How can a small protein hold on to a surface where greasy side chains lie among charged and polar ones? Covering hydrocarbon is generally favorable, but burying a polar group strips away its water, a cost that a new partner must repay. That is the problem posed by a mostly helical site on a PRD domain-containing protein from Bacillales.

The target sequence: MDATLKERVDLLHDTNQINDEIYHRLPGIFDEVEKYLDVILTEENAGSFASHVSVALQRISENNPVTEISDELKSVIEANPKYYQFAKEVLSAGSLNVDAEAAFITLYFCLLTGEENA

The starting design, a 72-residue minibinder: MEEHIKEHLRSWFPEEEVQAFIKSYREAEQAIIELFGPMSSFVELIRMYFLDMAVKLALKKRRENEAERRRQ

In silico complex, binder last:
């Protein structure tokens, strides 16, 4: 994990935004995302992504995931089904329905890979 | 979400500044709800935008306090 992104994750934990389990999972999650998308995650390109994944995981841990997928997000996941499946794998917490949370994360994957238009 | 945002700010900023930031958050959230509906993905995106700003402000203040501590 990049040192600047680590500062953000440490702050999220220090301020009780995420529990210990999520805090210890996040470095592995970010490593898998970097490998899957072939990107490097830093505070500059992924600060908002890191916060959103963390809050989503915390909501899932509290049995309170978001449940609605807007029409815009439906278009995003229809255009990017592999990213959507990967996002579900990243967020999976057993049998909980994470479909709406994964749709938001799919949008972030598109932003992370589209910044260079490569 | 509002409590998460306050958690980032209240250890570093006066209560008056925290409440001003929260007022801006509430107004922005409500404007998006009125424009796009309460279930729109834009509502969640504006919430994340304000959380991101709160985290950045807290990180900046933490770095400033570390610099002061080193000089003492």
């Amino acid at each position: 994990m990049d040192a600047t992104l680590k500062e953000r994750v440490d702050l999220l934990h220090d301020t009780n935004q995420i529990n210990d389990e999520i805090y210890h999972r996040l470095p592995g999650i970010f490593d898998e995302v970097e490998k899957y998308l072939d990107v490097i995650l830093t505070e500059e390109n992924a600060g908002s992504f890191a916060s959103h994944v963390s809050v989503a995981l915390q909501r899932i841990s509290e049995n309170n995931p978001v449940t609605e997928i807007s029409d815009e997000l439906k278009s995003v996941i229809e255009a990017n089904p592999k990213y959507y499946q990967f996002a579900k794998e990243v967020l999976s917490a057993g049998s909980l329905n994470v479909d709406a949370e994964a749709a938001f994360i799919t949008l972030y994957f598109c932003l992370l890979t589209g910044e260079e238009n490569a | 979400m509002e409590e998460h945002i306050k958690e980032h700010l209240r250890s570093w900023f006066p209560e008056e500044e925290v409440q001003a930031f929260i007022k801006s958050y509430r107004e922005a959230e409500q404007a998006i709800i009125e424009l796009f509906g309460p279930m729109s993905s834009f509502v969640e995106l504006i919430r994340m935008y304000f959380l991101d700003m709160a985290v950045k402000l807290a990180l900046k203040k933490r770095r400033e306090n570390e610099a002061e501590r080193r000089r003492q």

Nothing here is measured; structures and outcomes alike are computed predictions. Each step ranks a variant against the baseline, the best design so far, and every replacement is in the binder. The first baseline is the starting design, which has no reliably modelled position on the target.

Q: True or false: L59Y is predicted to bind the target better than the baseline.

A: False, it is predicted to do worse. Tyrosine brings an aromatic ring and a hydroxyl to the binder's third helix. Neither design can be placed with confidence, so contacts cannot explain the difference. Leu59 stays.

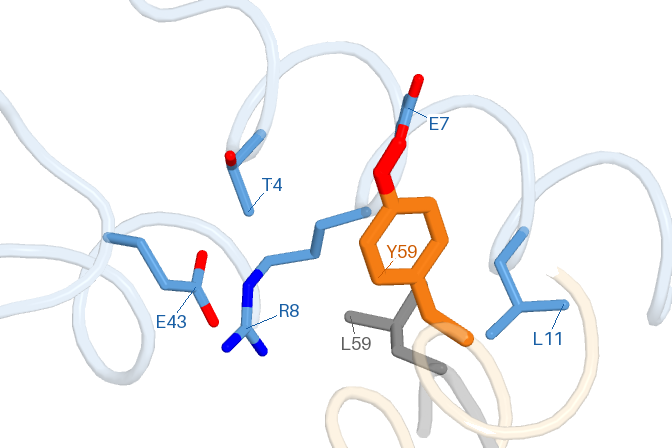
L59Y near target Glu7, Arg8 and Leu11, with the old side chain gray, the new one orange and target residues blue. Each close-up shows one of several predicted models, with close polar atoms joined by dashes; the text follows the consensus of the predictions, so the two can differ.

Q: Better, worse or a tie: how does H4R rank?

A: Better, by prediction. The binder now takes up a definite position, with Arg4 in its first helix lying against target Gln17 and hydrogen bonding to both its side chain and backbone. Arginine's reach and multiple donors plausibly suit this polar loop residue. H4R is carried forward.

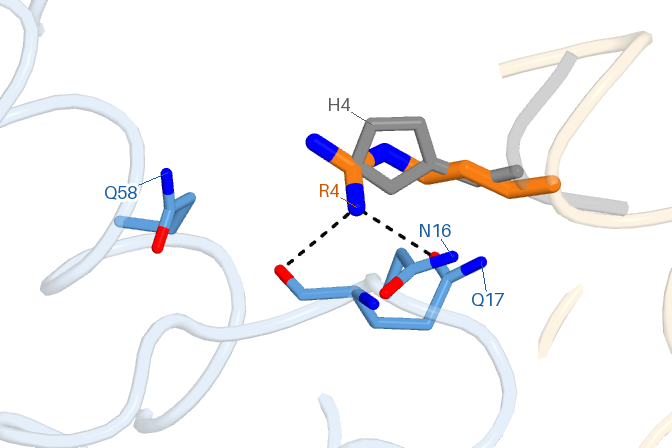
H4R with target Asn16, Gln17 and Gln58.

Q: Does M48Q+V55E+R62K outperform the baseline in predicted binding?

A: No, it falls far short. In the baseline's third helix, Met48 covers target His52 and Val55, binder Val55 rests on target Arg8, and Arg62 grazes target Glu7. The variant has no dependable placement. Making two hydrophobic contacts polar may be responsible, but no single replacement can be blamed.

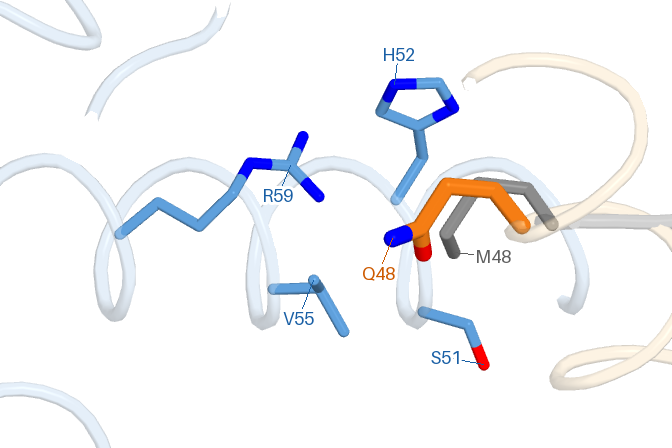
M48Q, overlaid on the baseline's pose, with target Ser51, His52 and Val55.

Q: True or false: M39G+L51F is expected to outperform the baseline.

A: True. In the third helix, Leu51 only brushes target Gln17 and Val55, whereas Phe51 sits against both and also reaches target Leu12 and Ser51. Meanwhile, glycine at loop position 39 gives up most of methionine's contact with target Glu68. Fuller packing by the ring is the likelier explanation, though the two are not tested separately. Both are kept.

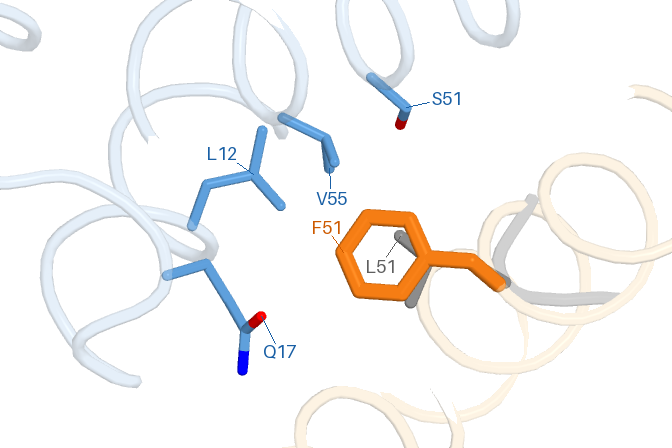
L51F among target Leu12, Gln17, Ser51 and Val55.

Q: Which label fits H8N+D52L: better, worse or tie?

A: Worse, by a large predicted margin. In the baseline, first-helix His8 touches target Leu11 and hydrogen bonds to Thr15, while third-helix Asp52 forms a salt bridge with target Arg8 and a hydrogen bond with Ser48. Leucine can make neither of aspartate's bonds, and asparagine is smaller than histidine. Either change may be why the variant cannot be reliably positioned.

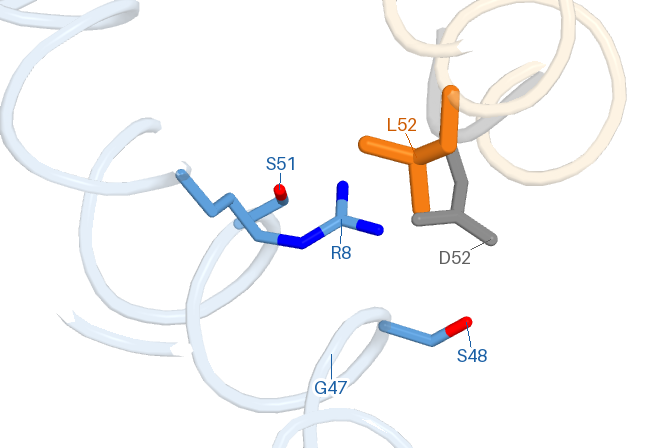
D52L with target Arg8, Gly47, Ser48 and Ser51.

Q: Is W12F predicted to bind better than the baseline?

A: Yes, it comes out ahead. Trp12, in a binder loop, touches target Leu11; Phe12 keeps that contact and adds target Thr15. The smaller ring perhaps settles more easily against the pair, so size alone is a poor guide to packing. W12F joins the baseline.

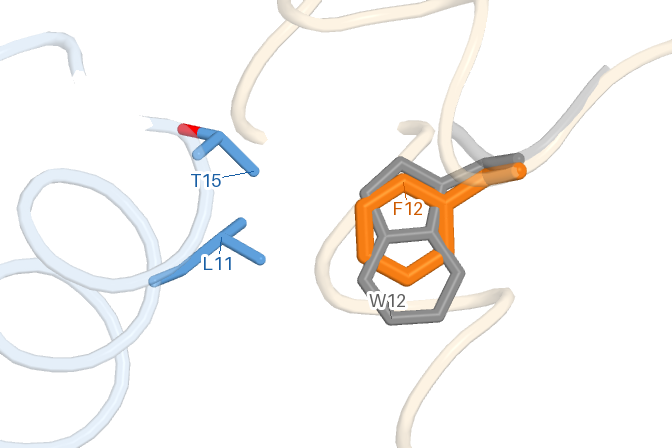
W12F beside target Leu11 and Thr15.

Q: True or false: V55W would beat the baseline in modelled binding.

A: False, it does far worse. Binder Val55 touches target Arg8, and tryptophan extends that contact to target Leu11 and Glu43. However, binder Leu59, one turn along the helix, loses its own contact with Arg8. The bulky ring probably disturbs the fit around the arginine, despite touching more of the target.

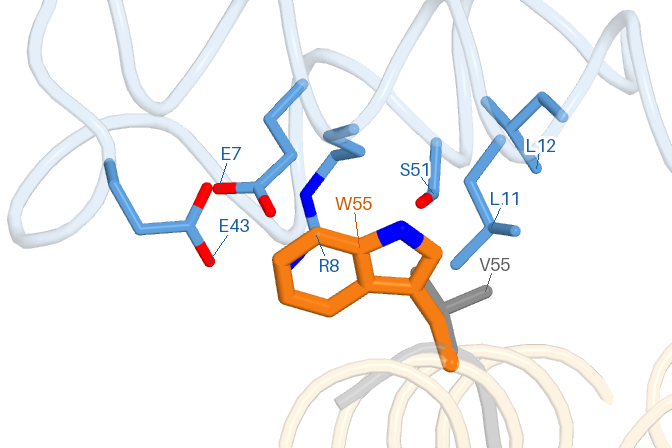
V55W with target Arg8, Leu11 and Glu43.

Q: Is H8L+V55E+L59W better, worse or tied?

A: The prediction is a tie. Glu55 gains a salt bridge to target Arg8 and a hydrogen bond to Ser51. Trp59 hydrogen bonds to target Glu7 and reaches Thr4, but leaves Arg8 and Leu11. Leu8 loses histidine's bond to target Thr15, binder Asp52 lets go of target Ser48, and binder Lys56 comes near the like charge of Arg8. Gains and losses appear to cancel, and the baseline stands.

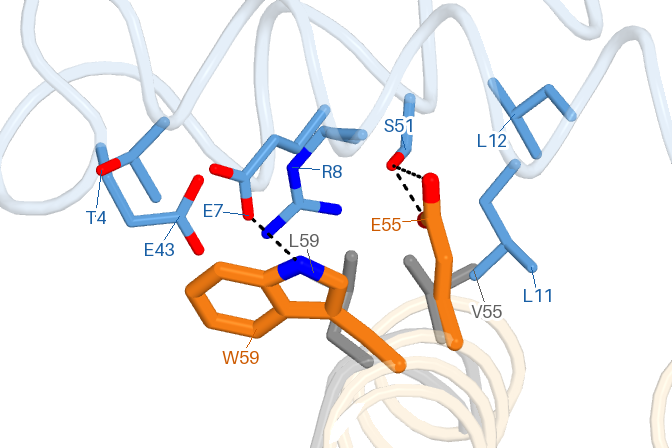
V55E and L59W with target Thr4, Glu7, Arg8 and Ser51.

Q: Does L45A+D52S+L59K improve predicted binding?

A: No, it is much worse. In the baseline's third helix, Leu45 lies against target Phe104 and Leu107, Asp52 pairs with target Arg8, and Leu59 covers target Glu7, Arg8 and Leu11. The variant has no trustworthy pose. Removing a negative charge and adding a positive one near Arg8 could hurt, as could the loss of both leucines.

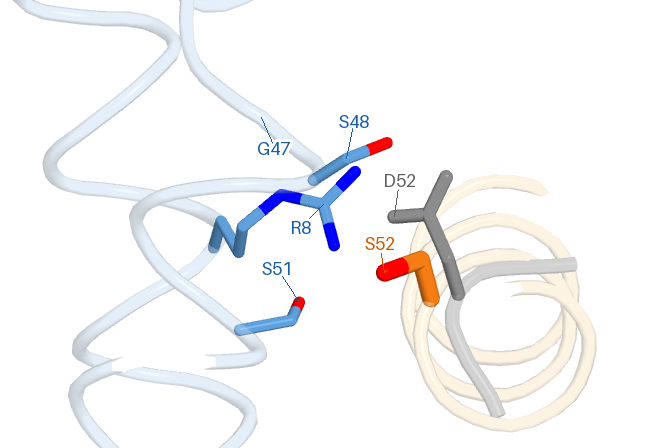
D52S, overlaid on the baseline's pose, with target Arg8 and Ser48.

Q: True or false: D52W+L59W+R62G is computed to outperform the baseline.

A: False, it trails by a wide margin. The replacements remove two salt bridges, from binder Asp52 to target Arg8 and from binder Arg62 to target Asp14, and the modelled placement becomes uncertain. Two large rings may also crowd the surface, and glycine tends to destabilize helices. These effects cannot be separated here.

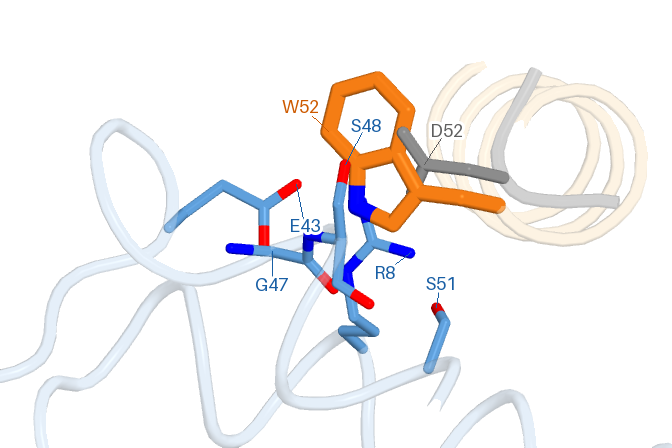
D52W, overlaid on the baseline's pose, with target Arg8, Glu43 and Ser48.

Q: How would you tag S11V+S41I+M48E: better, worse or tie?

A: A predicted tie. Val11, in a binder loop, meets target Thr15 more fully than serine does. In the third helix, Ile41 trades a hydrogen bond to target Ser70 and contact with Phe104 for packing against Glu72 and Leu73. Glu48 hydrogen bonds to target His52 and Tyr108 but leaves Ser51 and Val55. Salt bridges from binder Arg4 to target Glu62 and binder Glu44 to target Arg59 disappear, perhaps offsetting the gains. Nothing is carried forward.

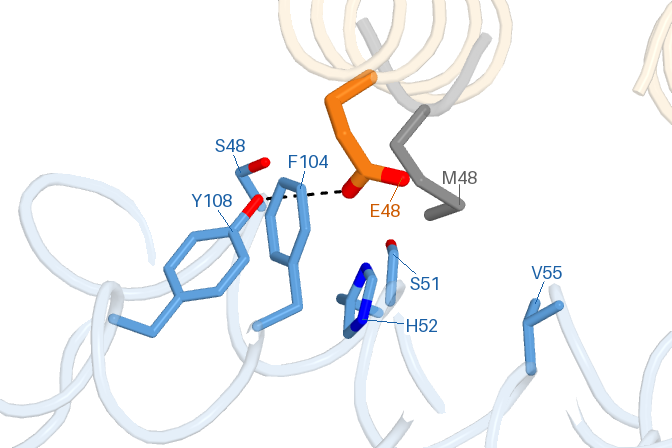
M48E with target His52, Phe104 and Tyr108.

Q: Is H8V+P38E+L45K expected to bind better than the baseline?

A: Yes, far better. Lys45 exchanges leucine's contacts with target Phe104 and Leu107 for a salt bridge to target Glu72. Val8 lies against target Gln17 instead of Leu11 and Thr15, and binder Glu7 gains a hydrogen bond to that glutamine. Binder loop position 38 makes no lasting contact before or after. The new charge pair and the regrouping around Gln17 may both contribute. All three replacements enter the baseline.

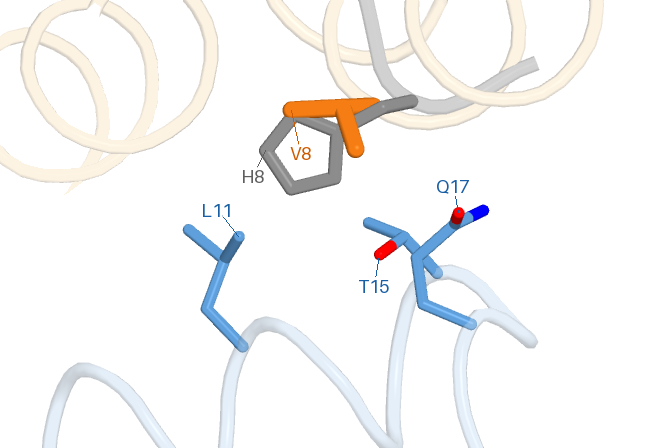
H8V with target Leu11, Thr15 and Gln17.

Q: True or false: K56Y would improve on the baseline's predicted binding.

A: False, it underperforms. Third-helix Lys56 only skims target Arg8 and Ser48, and tyrosine finds no steady partner, although binder Val55 gains contact with target Leu12. These small shifts do not clearly explain the loss. Lys56 remains.

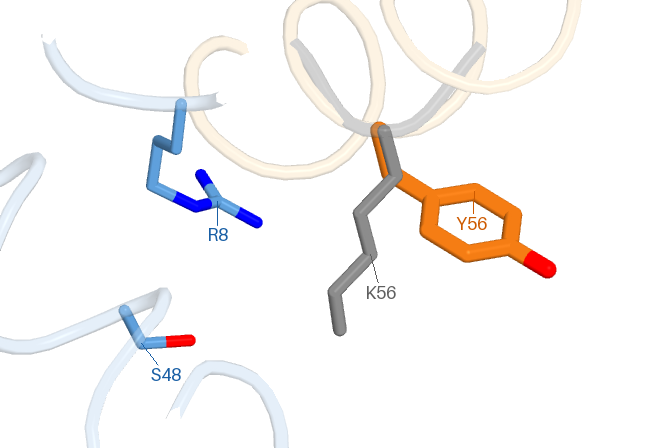
K56Y near target Arg8 and Ser48.

Q: Better, worse or tie for R4K?

A: A tie, as computed. Arg4 hydrogen bonds to the backbone of target Gln17, touches target Val55 and pairs with target Glu62. Lysine keeps the charge but makes only glancing contact with target Gln17 and Gln58. Arginine's particular bonds therefore seem dispensable in this baseline, which nonetheless retains it.

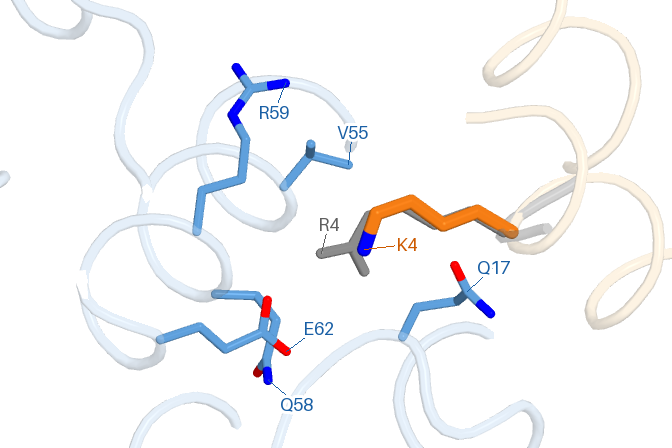
R4K with target Gln17, Val55, Gln58 and Glu62.

Q: Does E44A outperform the baseline in modelled binding?

A: No, it is far worse. Third-helix Glu44 forms a salt bridge with target Arg59 and a hydrogen bond with target His52. Alanine keeps only the contact with target Phe104, a ring that binder Ser41 now ceases to touch. This lone replacement suggests that glutamate's interactions are worth much more than any repulsion from nearby target Glu101.

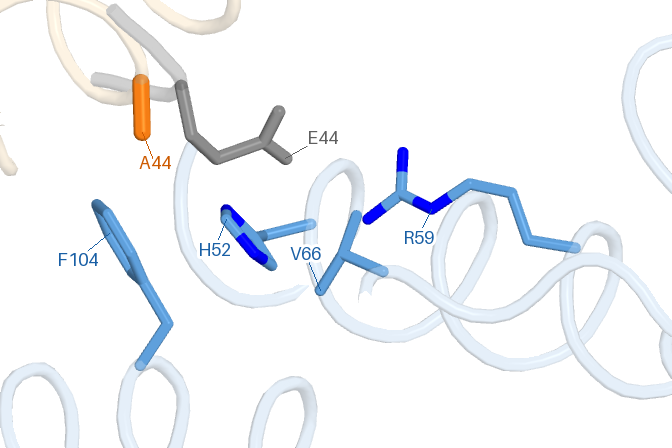
E44A with target His52, Arg59 and Phe104.

Q: True or false: F51M+D52L is predicted to surpass the baseline.

A: False, it ranks far below. Met51 retains only target Gln17 from the patch that phenylalanine covers. Leu52 still touches target Ser48, but without the hydrogen bond or the salt bridge to Arg8. Further off, binder Arg4 leaves target Val55, and binder Glu44 loses its bond to target His52. Either replacement could be loosening the wider interface.

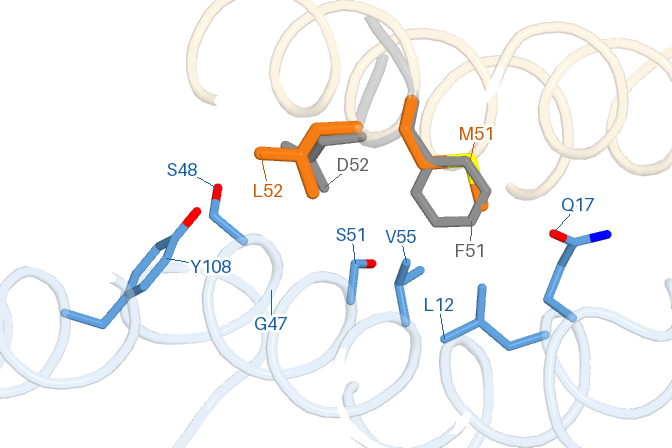
F51M and D52L with target Leu12, Gln17, Ser48 and Val55.

Q: Where does R62Q land: better, worse or tie?

A: In a predicted tie. Arg62 pairs with target Asp14, hydrogen bonds to the backbone of target Glu7 and lies along Leu11, whereas glutamine merely grazes that leucine. These bonds may add little because water competes for them toward the end of the interface. The baseline is unchanged.

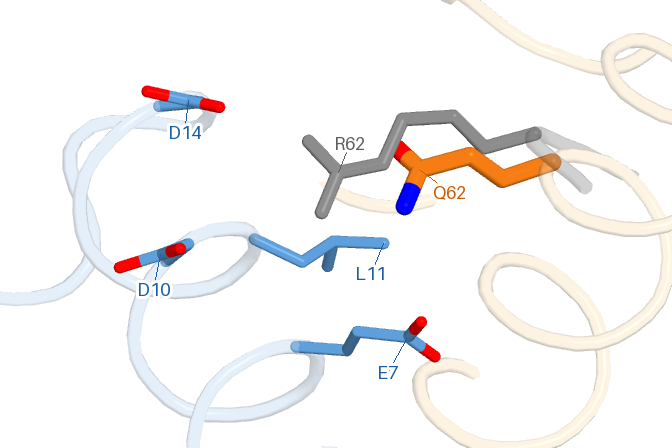
R62Q with target Glu7, Leu11 and Asp14.

The best design overall carries H4R+H8V+W12F+P38E+M39G+L45K+L51F. It has a confidently modelled interface and is predicted to bind far better than the start.

Its sequence: MEERIKEVLRSFFPEEEVQAFIKSYREAEQAIIELFGEGSSFVEKIRMYFFDMAVKLALKKRRENEAERRRQ

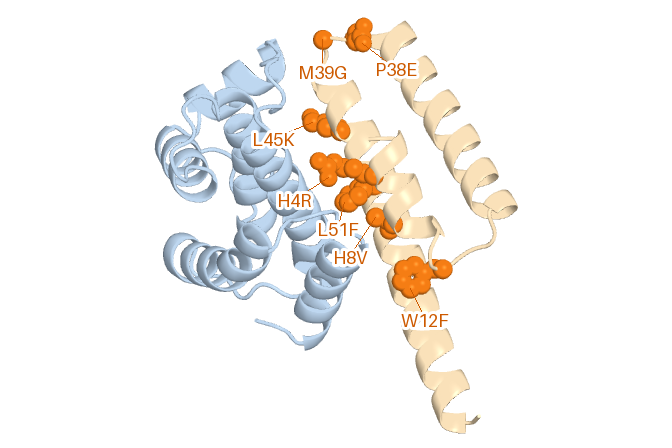
The whole final complex, with the target pale blue, the binder pale orange and side chains that differ from the start as orange spheres.

What, then, does this target want? The predictions favor an interface carried by the binder's third helix, with charges matched to their partners. The clearest case is glutamate at 44, facing target His52 and Arg59. Aspartate at 52, facing target Arg8 and Ser48, also looks important: every variant lacking it fares far worse, though each has other changes. Phenylalanine at 51, over target Leu12 and Val55, and lysine at 45, opposite target Glu72, are favored as parts of combinations. Around them, binder Met48, Val55 and Leu59 supply hydrophobic packing, although some combinations that replace them tie.

From the first helix and its adjoining loop, the predictions favor arginine or lysine at 4 near target Gln17 and phenylalanine at 12 against target Leu11, with valine at 8 supported only in combination. Binder position 62 tolerates glutamine, so not every modelled salt bridge matters equally. The predictions argue against tryptophan at binder position 55, tyrosine at 56 or, in the starting design, at 59, and stripping the acidic side chains from 44 and 52.